The target is a DUF1659 domain-containing protein from Negativicutes.

Target sequence: MKNFYSEINKVTLTFSDIATNKDGMEYIKIYFERPSKNGFDFLESTLPSLNLKSSFGFNQEELQKLLHYASINSFLIWEIARENEQAVK

Starting binder sequence: SEEEIRELTIKINILRIILAIYEAIHEALKNDGDADEDDVDYAGDLVQATTLHIEHLERKLAKERQ

Predicted complex (target, then binder):
Amino acid sequence: MKNFYSEINKVTLTFSDIATNKDGMEYIKIYFERPSKNGFDFLESTLPSLNLKSSFGFNQEELQKLLHYASINSFLIWEIARENEQAVK
Amino acid sequence: SEEEIRELTIKINILRIILAIYEAIHEALKNDGDADEDDVDYAGDLVQATTLHIEHLERKLAKERQ
């Protein structure tokens, strides 16, 4: 499930619900998307690691700025994700 | 509940003070001809993140008062 967080200069940031990997570590998938003439530019990463999972259309400088933006907003994204988890349980 | 309203109000008040500080820093950097553009951008991002946090808490406060 994708949850909307923000939109800046036509780039949207969405995030998944909290998930747990095989080692028991919690993570959130994050997605940046920007419309382009032939589809969408995208970047997929995770919190808290910020490892780049996949990308298309964003140049290297854009990728670094978007991941930095995600790090600045990580606390609020986690807070919202925790609240959503509690509301469902 | 009354306790949740009090807690949200306190958090929002603290974040408004922090926001005012970040806004002042961002404004000073924008007006400084020697400021590094990356520092100006970083300060702007802090202002926006703090604003989003306040807006989130204000929505929760409004729901709690209904």

All structures and binding outcomes described here were computed, and none was measured.

## Candidate 1: L52I

L52I, in the binder's second helix, ranked lower than the starting design, which remained the reference. Leu52 had rested against the target's Tyr5. Isoleucine kept that contact and added target Leu76, but the neighbouring binder residue His53 lost its packing against target Phe75. Isoleucine branches closer to the backbone than leucine, a shape that may have fitted less well here.

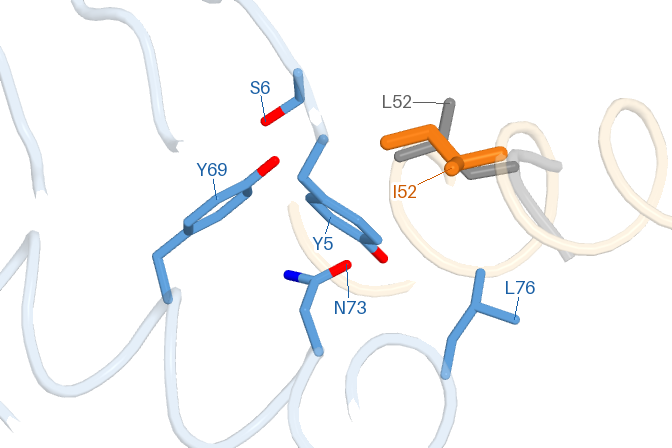
L52I with target Tyr5 and Leu76, showing the old side chain in gray, the new one in orange and target residues in blue. Each close-up shows one of several predicted models, with close polar atoms joined by dashes; the text counts only contacts that most of the models share.

## Candidate 2: A49V

The modelled interface improved with A49V, also in the second helix. Alanine had only grazed the target's Ile72, Asn73 and Leu76, whereas valine packed against Ile72, Asn73 and Phe75. Its added methyl groups probably filled spare room, outweighing the loss of binder His53's hydrogen bond to target Glu79 and binder His56's contact with target Leu76. This candidate became the reference.

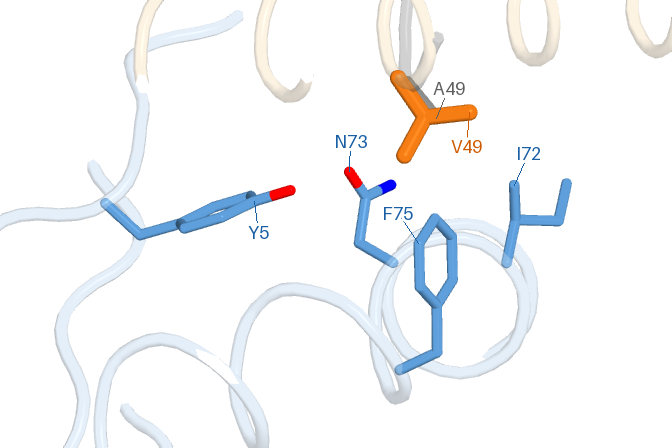
A49V beside target Ile72, Asn73 and Phe75.

## Candidate 3: L57H

L57H, further along the same helix, was predicted to bind worse and was dropped. Leucine had scarcely reached the target's Glu79. The new histidine formed a hydrogen bond to it, and binder His53 regained its own. These gains do not explain the result, but they show that extra hydrogen bonds need not raise a design's rank.

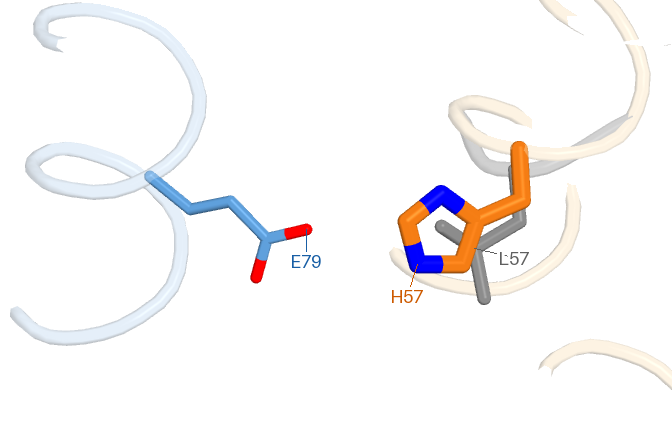
L57H and the target's Glu79.

## Candidate 4: V49I

With V49I, the modelled interface deteriorated sharply. Isoleucine kept valine's contact with target Asn73 but exchanged Ile72 and Phe75 for Leu76. Target Glu79 gained a salt bridge from binder Lys11 and a hydrogen bond from binder His53, which did not compensate. Even one more carbon seemed to prevent the side chain from seating as before, and Val49 stayed.

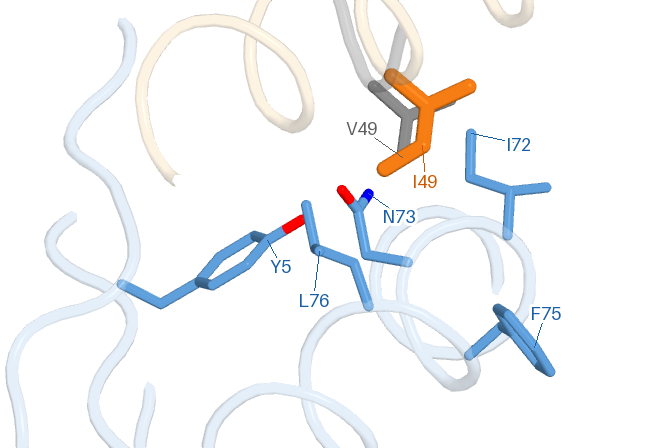
V49I among target Ile72, Asn73, Phe75 and Leu76.

## Candidate 5: L52V

L52V ranked far below the reference. Valine still met the target's Tyr5 and also touched Ser6, but losses spread along the binder: Tyr42 left target Ile72, Gln48 lost its hydrogen bond to target Tyr69, and Val49 left target Phe75. Together with L52I, this suggested that branching next to the backbone at position 52 disturbed how the helix lay. Leu52 was retained.

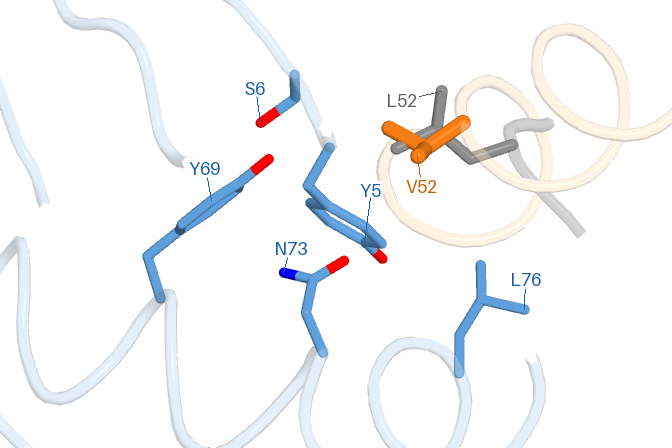
L52V near target Tyr5 and Ser6.

## Candidate 6: Q48H

Q48H, in the second helix, was predicted to bind better. Like glutamine, histidine lay against the target's strand residue Ile8 and helix residue Tyr69, and hydrogen-bonded to the latter. New hydrogen bonds appeared elsewhere, from binder Asp45 to target His68 and from binder His53 to target Glu79. The less flexible histidine may have held the same local interactions more steadily. Q48H joined A49V in the reference.

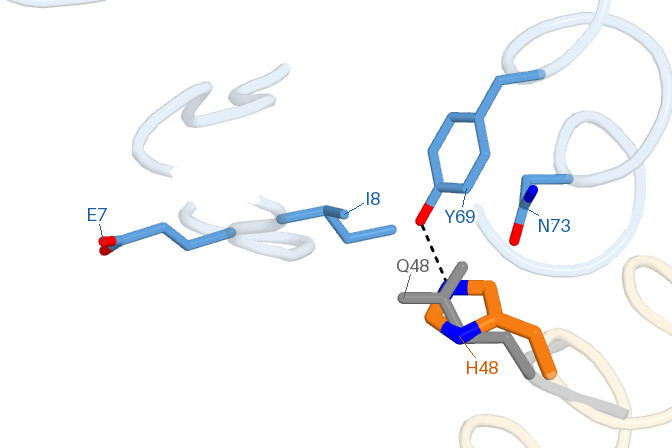
Q48H with target Ile8 and Tyr69.

## Candidate 7: I17V

I17V left the ranking essentially unchanged. Position 17 lay in the binder's first helix, and neither isoleucine nor valine made a lasting contact with the target, which probably explains why trimming it mattered little. Binder Val49 picked up target Leu76 without evident benefit, and the substitution was not carried forward.

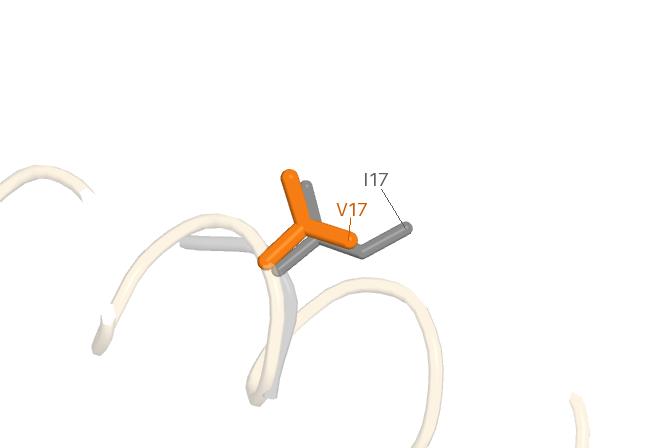
I17V, with no target residue near enough to be drawn.

## Candidate 8: H53M

Predicted binding was much worse with H53M. In the reference, this second-helix histidine packed against target Leu76 and hydrogen-bonded to Glu79. Methionine preserved only the packing, since its side chain has no hydrogen-bond donor. Binder Val49 also lost target Phe75, although binder His56 gained target Leu76. A flexible, nonpolar chain appeared to be a poor replacement for the polar ring, and His53 stayed.

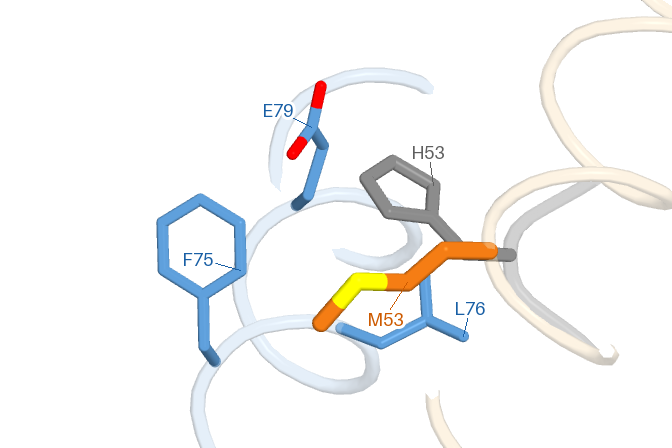
H53M beside target Phe75, Leu76 and Glu79.

## Candidate 9: V49A

V49A, a return to the starting residue, ranked far lower. Valine's packing against target Ile72, Asn73 and Phe75 gave way to glancing contacts with Ile72, Asn73 and Leu76, and binder Asp45 lost its hydrogen bond to target His68. Binder Tyr42 and His56 gained contacts with target His68 and Leu76, respectively, but did not make up the difference. The reversal supported the idea that position 49 had space to fill, and valine was kept.

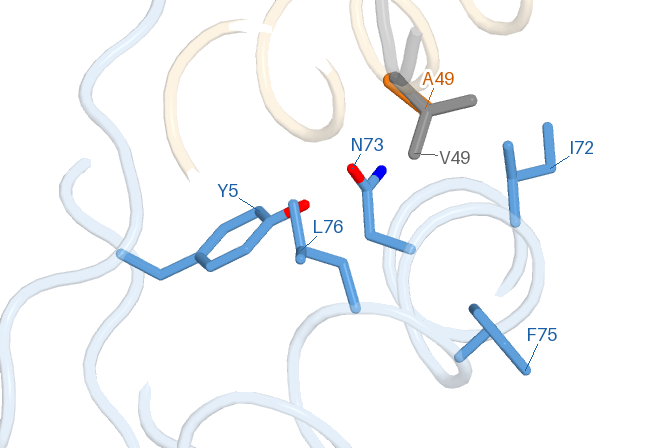
V49A with target Ile72, Asn73, Phe75 and Leu76.

## Candidate 10: V49Y

The V49Y candidate was predicted to bind far worse and was set aside. It could not be placed reliably on the target, so there were no new contacts to interpret. Tyrosine was presumably too bulky for the spot that valine occupied against target Ile72, Asn73 and Phe75. With alanine apparently too small and isoleucine already too large, the acceptable size range looked narrow.

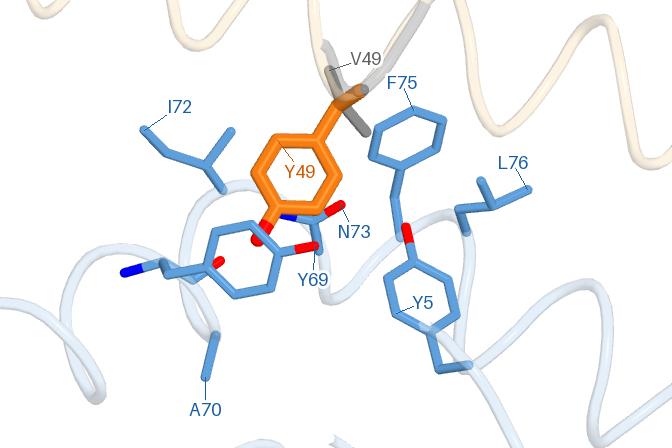
V49Y laid onto the reference's pose, near target Ile72, Asn73 and Phe75.

## Candidate 11: H53I

The modelled interface deteriorated greatly with H53I, and the reference stood. The pattern matched that of methionine: position 53 kept target Leu76 but lost the hydrogen bond to Glu79, binder Val49 parted from target Phe75, and binder His56 reached target Leu76. Hydrophobic contact with Leu76 alone seemed insufficient, whether the side chain was linear or branched.

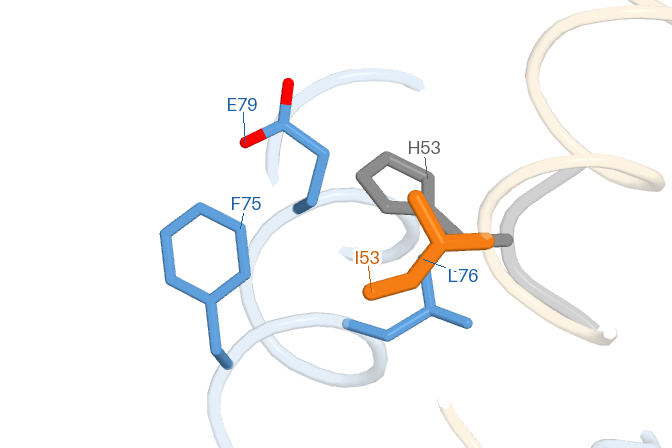
H53I near target Phe75, Leu76 and Glu79.

## Candidate 12: H56Y

H56Y, toward the end of the second helix, ranked much lower. Both rings packed against the target's Ile80 and Glu83, but only histidine hydrogen-bonded to Glu83. Tyrosine carries its donor group farther from the backbone, perhaps too far to meet that carboxylate. A new contact between binder Val49 and target Leu76 did not offset the change, so His56 remained.

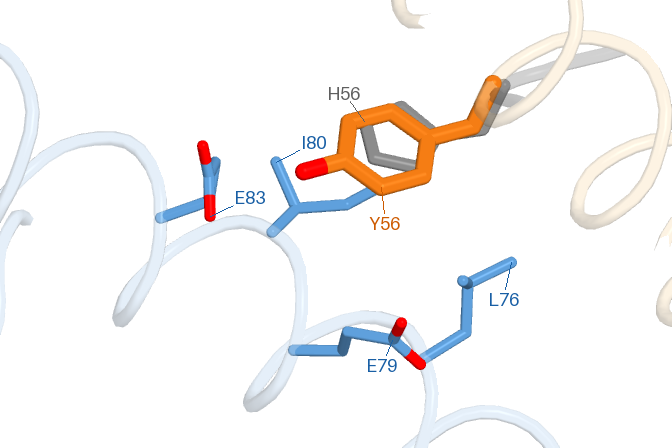
H56Y with target Ile80 and Glu83.

## Candidate 13: D45L

D45L, in the second helix, ranked higher than the reference. Aspartate had hydrogen-bonded to target His68 while lying against Ile72. Leucine gave up that bond and packed against both Tyr69 and Ile72. This largely nonpolar patch probably suited a hydrocarbon better than a charged group, which is costly to strip of water. The reference now carried D45L+Q48H+A49V.

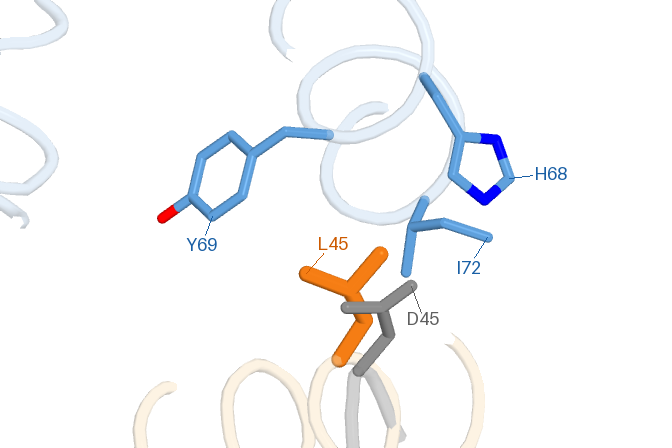
D45L beside target His68, Tyr69 and Ile72.

## Candidate 14: Y42T

With Y42T, earlier in the second helix, predicted binding stayed about the same. Tyrosine's packing against target Ile72 was replaced by a hydrogen bond from threonine to target His68, and binder Lys11 formed a salt bridge with target Glu79. The gains and the loss may have roughly cancelled at this edge of the interface. The reference kept Tyr42.

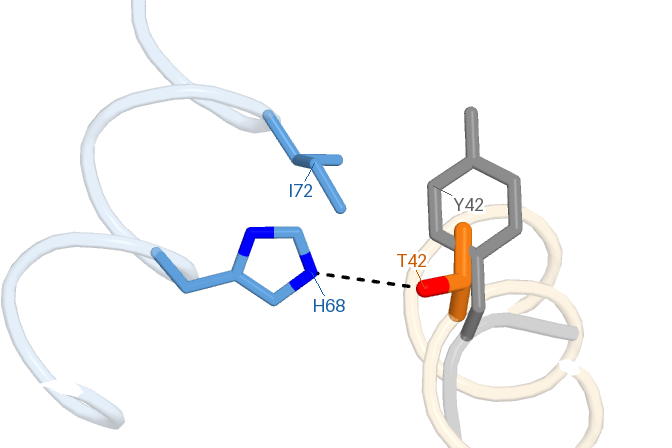
Y42T near target His68 and Ile72.

## Candidate 15: H53A

H53A fell far below the reference in rank and was discarded. In the current reference, His53 packed against target Phe75 and Leu76 without a steady hydrogen bond to Glu79. Alanine retained only Leu76. Because histidine mattered even without that bond, the shape and reach of its ring were probably a large part of its value.

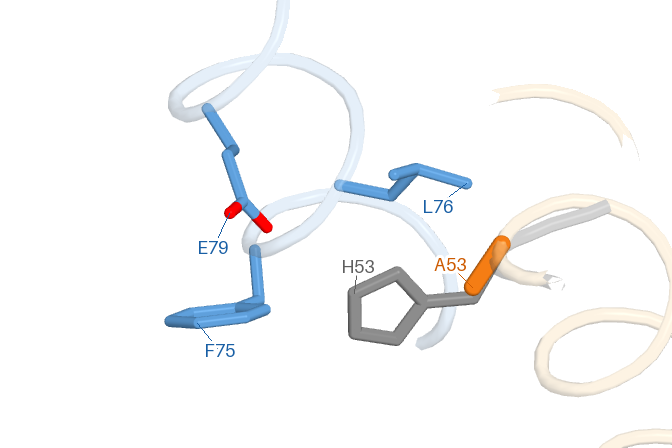
H53A with target Phe75, Leu76 and Glu79.

## Candidate 16: H48Y

H48Y was predicted to bind much worse. Tyrosine still packed against target Ile8 and Tyr69, but the hydrogen bond to Tyr69 disappeared, and binder Val49 lost target Phe75. Glutamine and histidine had both made that bond, so the site seemed to favor a moderately sized side chain with a well-placed polar atom. His48 was retained.

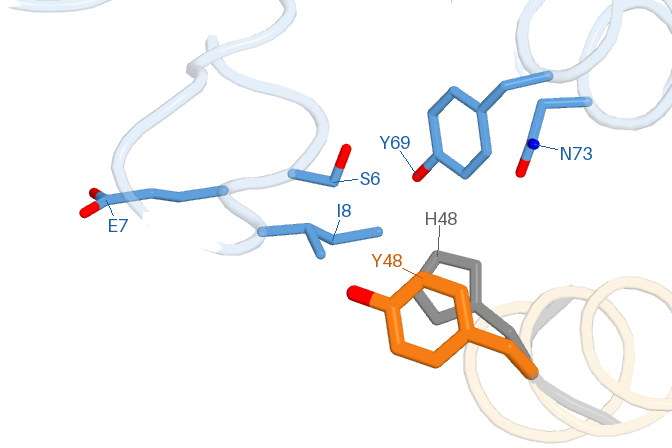
H48Y beside target Ile8 and Tyr69.

## Candidate 17: L57I

The L57I candidate ranked about level with the reference and was not adopted. Isoleucine, like leucine, only brushed the target's Glu79. That glutamate gained a salt bridge from binder Lys11 and packing from binder His53, with no clear effect. Position 57 appeared to tolerate a swap between similar hydrophobic residues more readily than the earlier change to histidine.

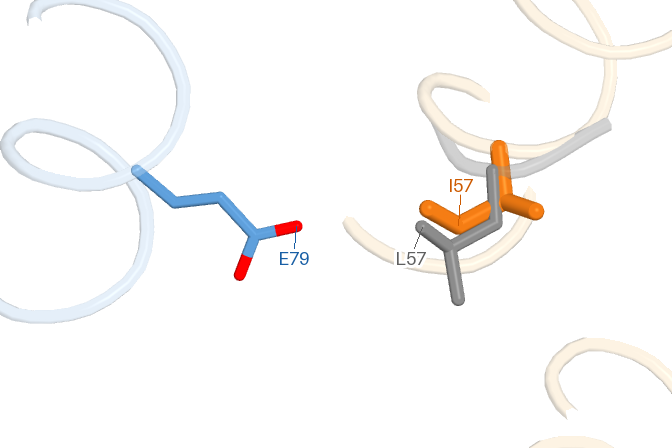
L57I next to target Glu79.

## Candidate 18: H53M

H53M, now made in the reference containing Leu45, again caused a large deterioration in the modelled interface. Methionine kept histidine's contact with target Leu76 but not with Phe75. As before, binder Val49 also lost target Phe75 while binder His56 gained target Leu76. The added packing at position 45 had apparently not made histidine dispensable, and the reference was unchanged.

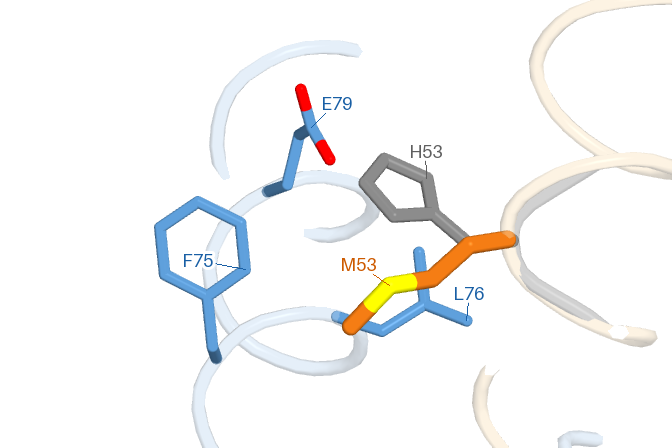
H53M among target Phe75, Leu76 and Glu79.

## Candidate 19: H53N

H53N ranked far lower and was not kept. Whereas histidine had rested against target Phe75 and Leu76, the asparagine candidate had no dependable bound arrangement, so contacts could not explain the result. Asparagine can mimic some of histidine's hydrogen bonding but lacks its ring, which suggested that polarity alone was not enough.

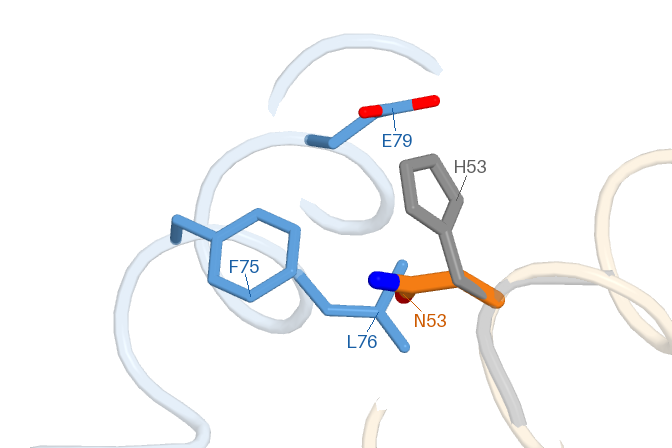
H53N laid onto the reference's pose, with target Phe75, Leu76 and Glu79.

## The final design and what the target favored

The best design overall was candidate 13, carrying D45L+Q48H+A49V. It ranked far higher than the starting design, and its interface was predicted with confidence.

Final binder sequence: SEEEIRELTIKINILRIILAIYEAIHEALKNDGDADEDDVDYAGLLVHVTTLHIEHLERKLAKERQ

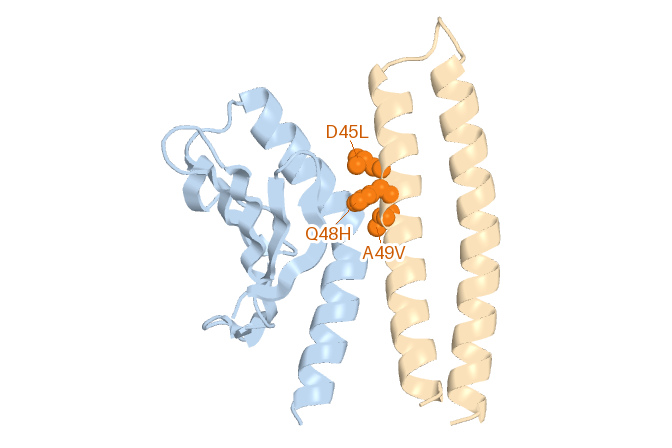
The whole final complex, with the target in pale blue, the binder in pale orange and side chains that differ from the start as orange spheres.

The predictions favored a binder whose second helix lay along the target's helical surface from Tyr69 to Glu83 and also reached the strand residues Tyr5 and Ile8. The nonpolar positions called for particular shapes. Binder position 45 did better with leucine than aspartate against target Tyr69 and Ile72. Position 49 favored valine, which in the final model met target Ile72, Asn73, Phe75 and Leu76. Position 52 favored leucine against target Tyr5.

Histidine was the preferred residue among those tried at binder positions 48, 53 and 56. His48 and His56 combined packing with hydrogen bonds to target Tyr69 and Glu83, respectively, while His53 set its ring against target Phe75 and Leu76. Binder Lys60 formed a salt bridge with target Glu83, although no substitution tested its importance. Binder positions 17, 42 and 57 each tolerated a substitution without benefiting from it.

The predictions argued against shrinking or enlarging binder Val49, placing isoleucine or valine at 52, tyrosine at 48 or 56, or histidine at 57, and against every replacement tried for His53. Many lower-ranked candidates lost a contact with target Phe75, whereas new bonds to target Glu79 brought no consistent gain. Above all, the models favored closely fitted side chains that preserved the packing around the target's Phe75 and the hydrogen bonds to its Tyr69 and Glu83.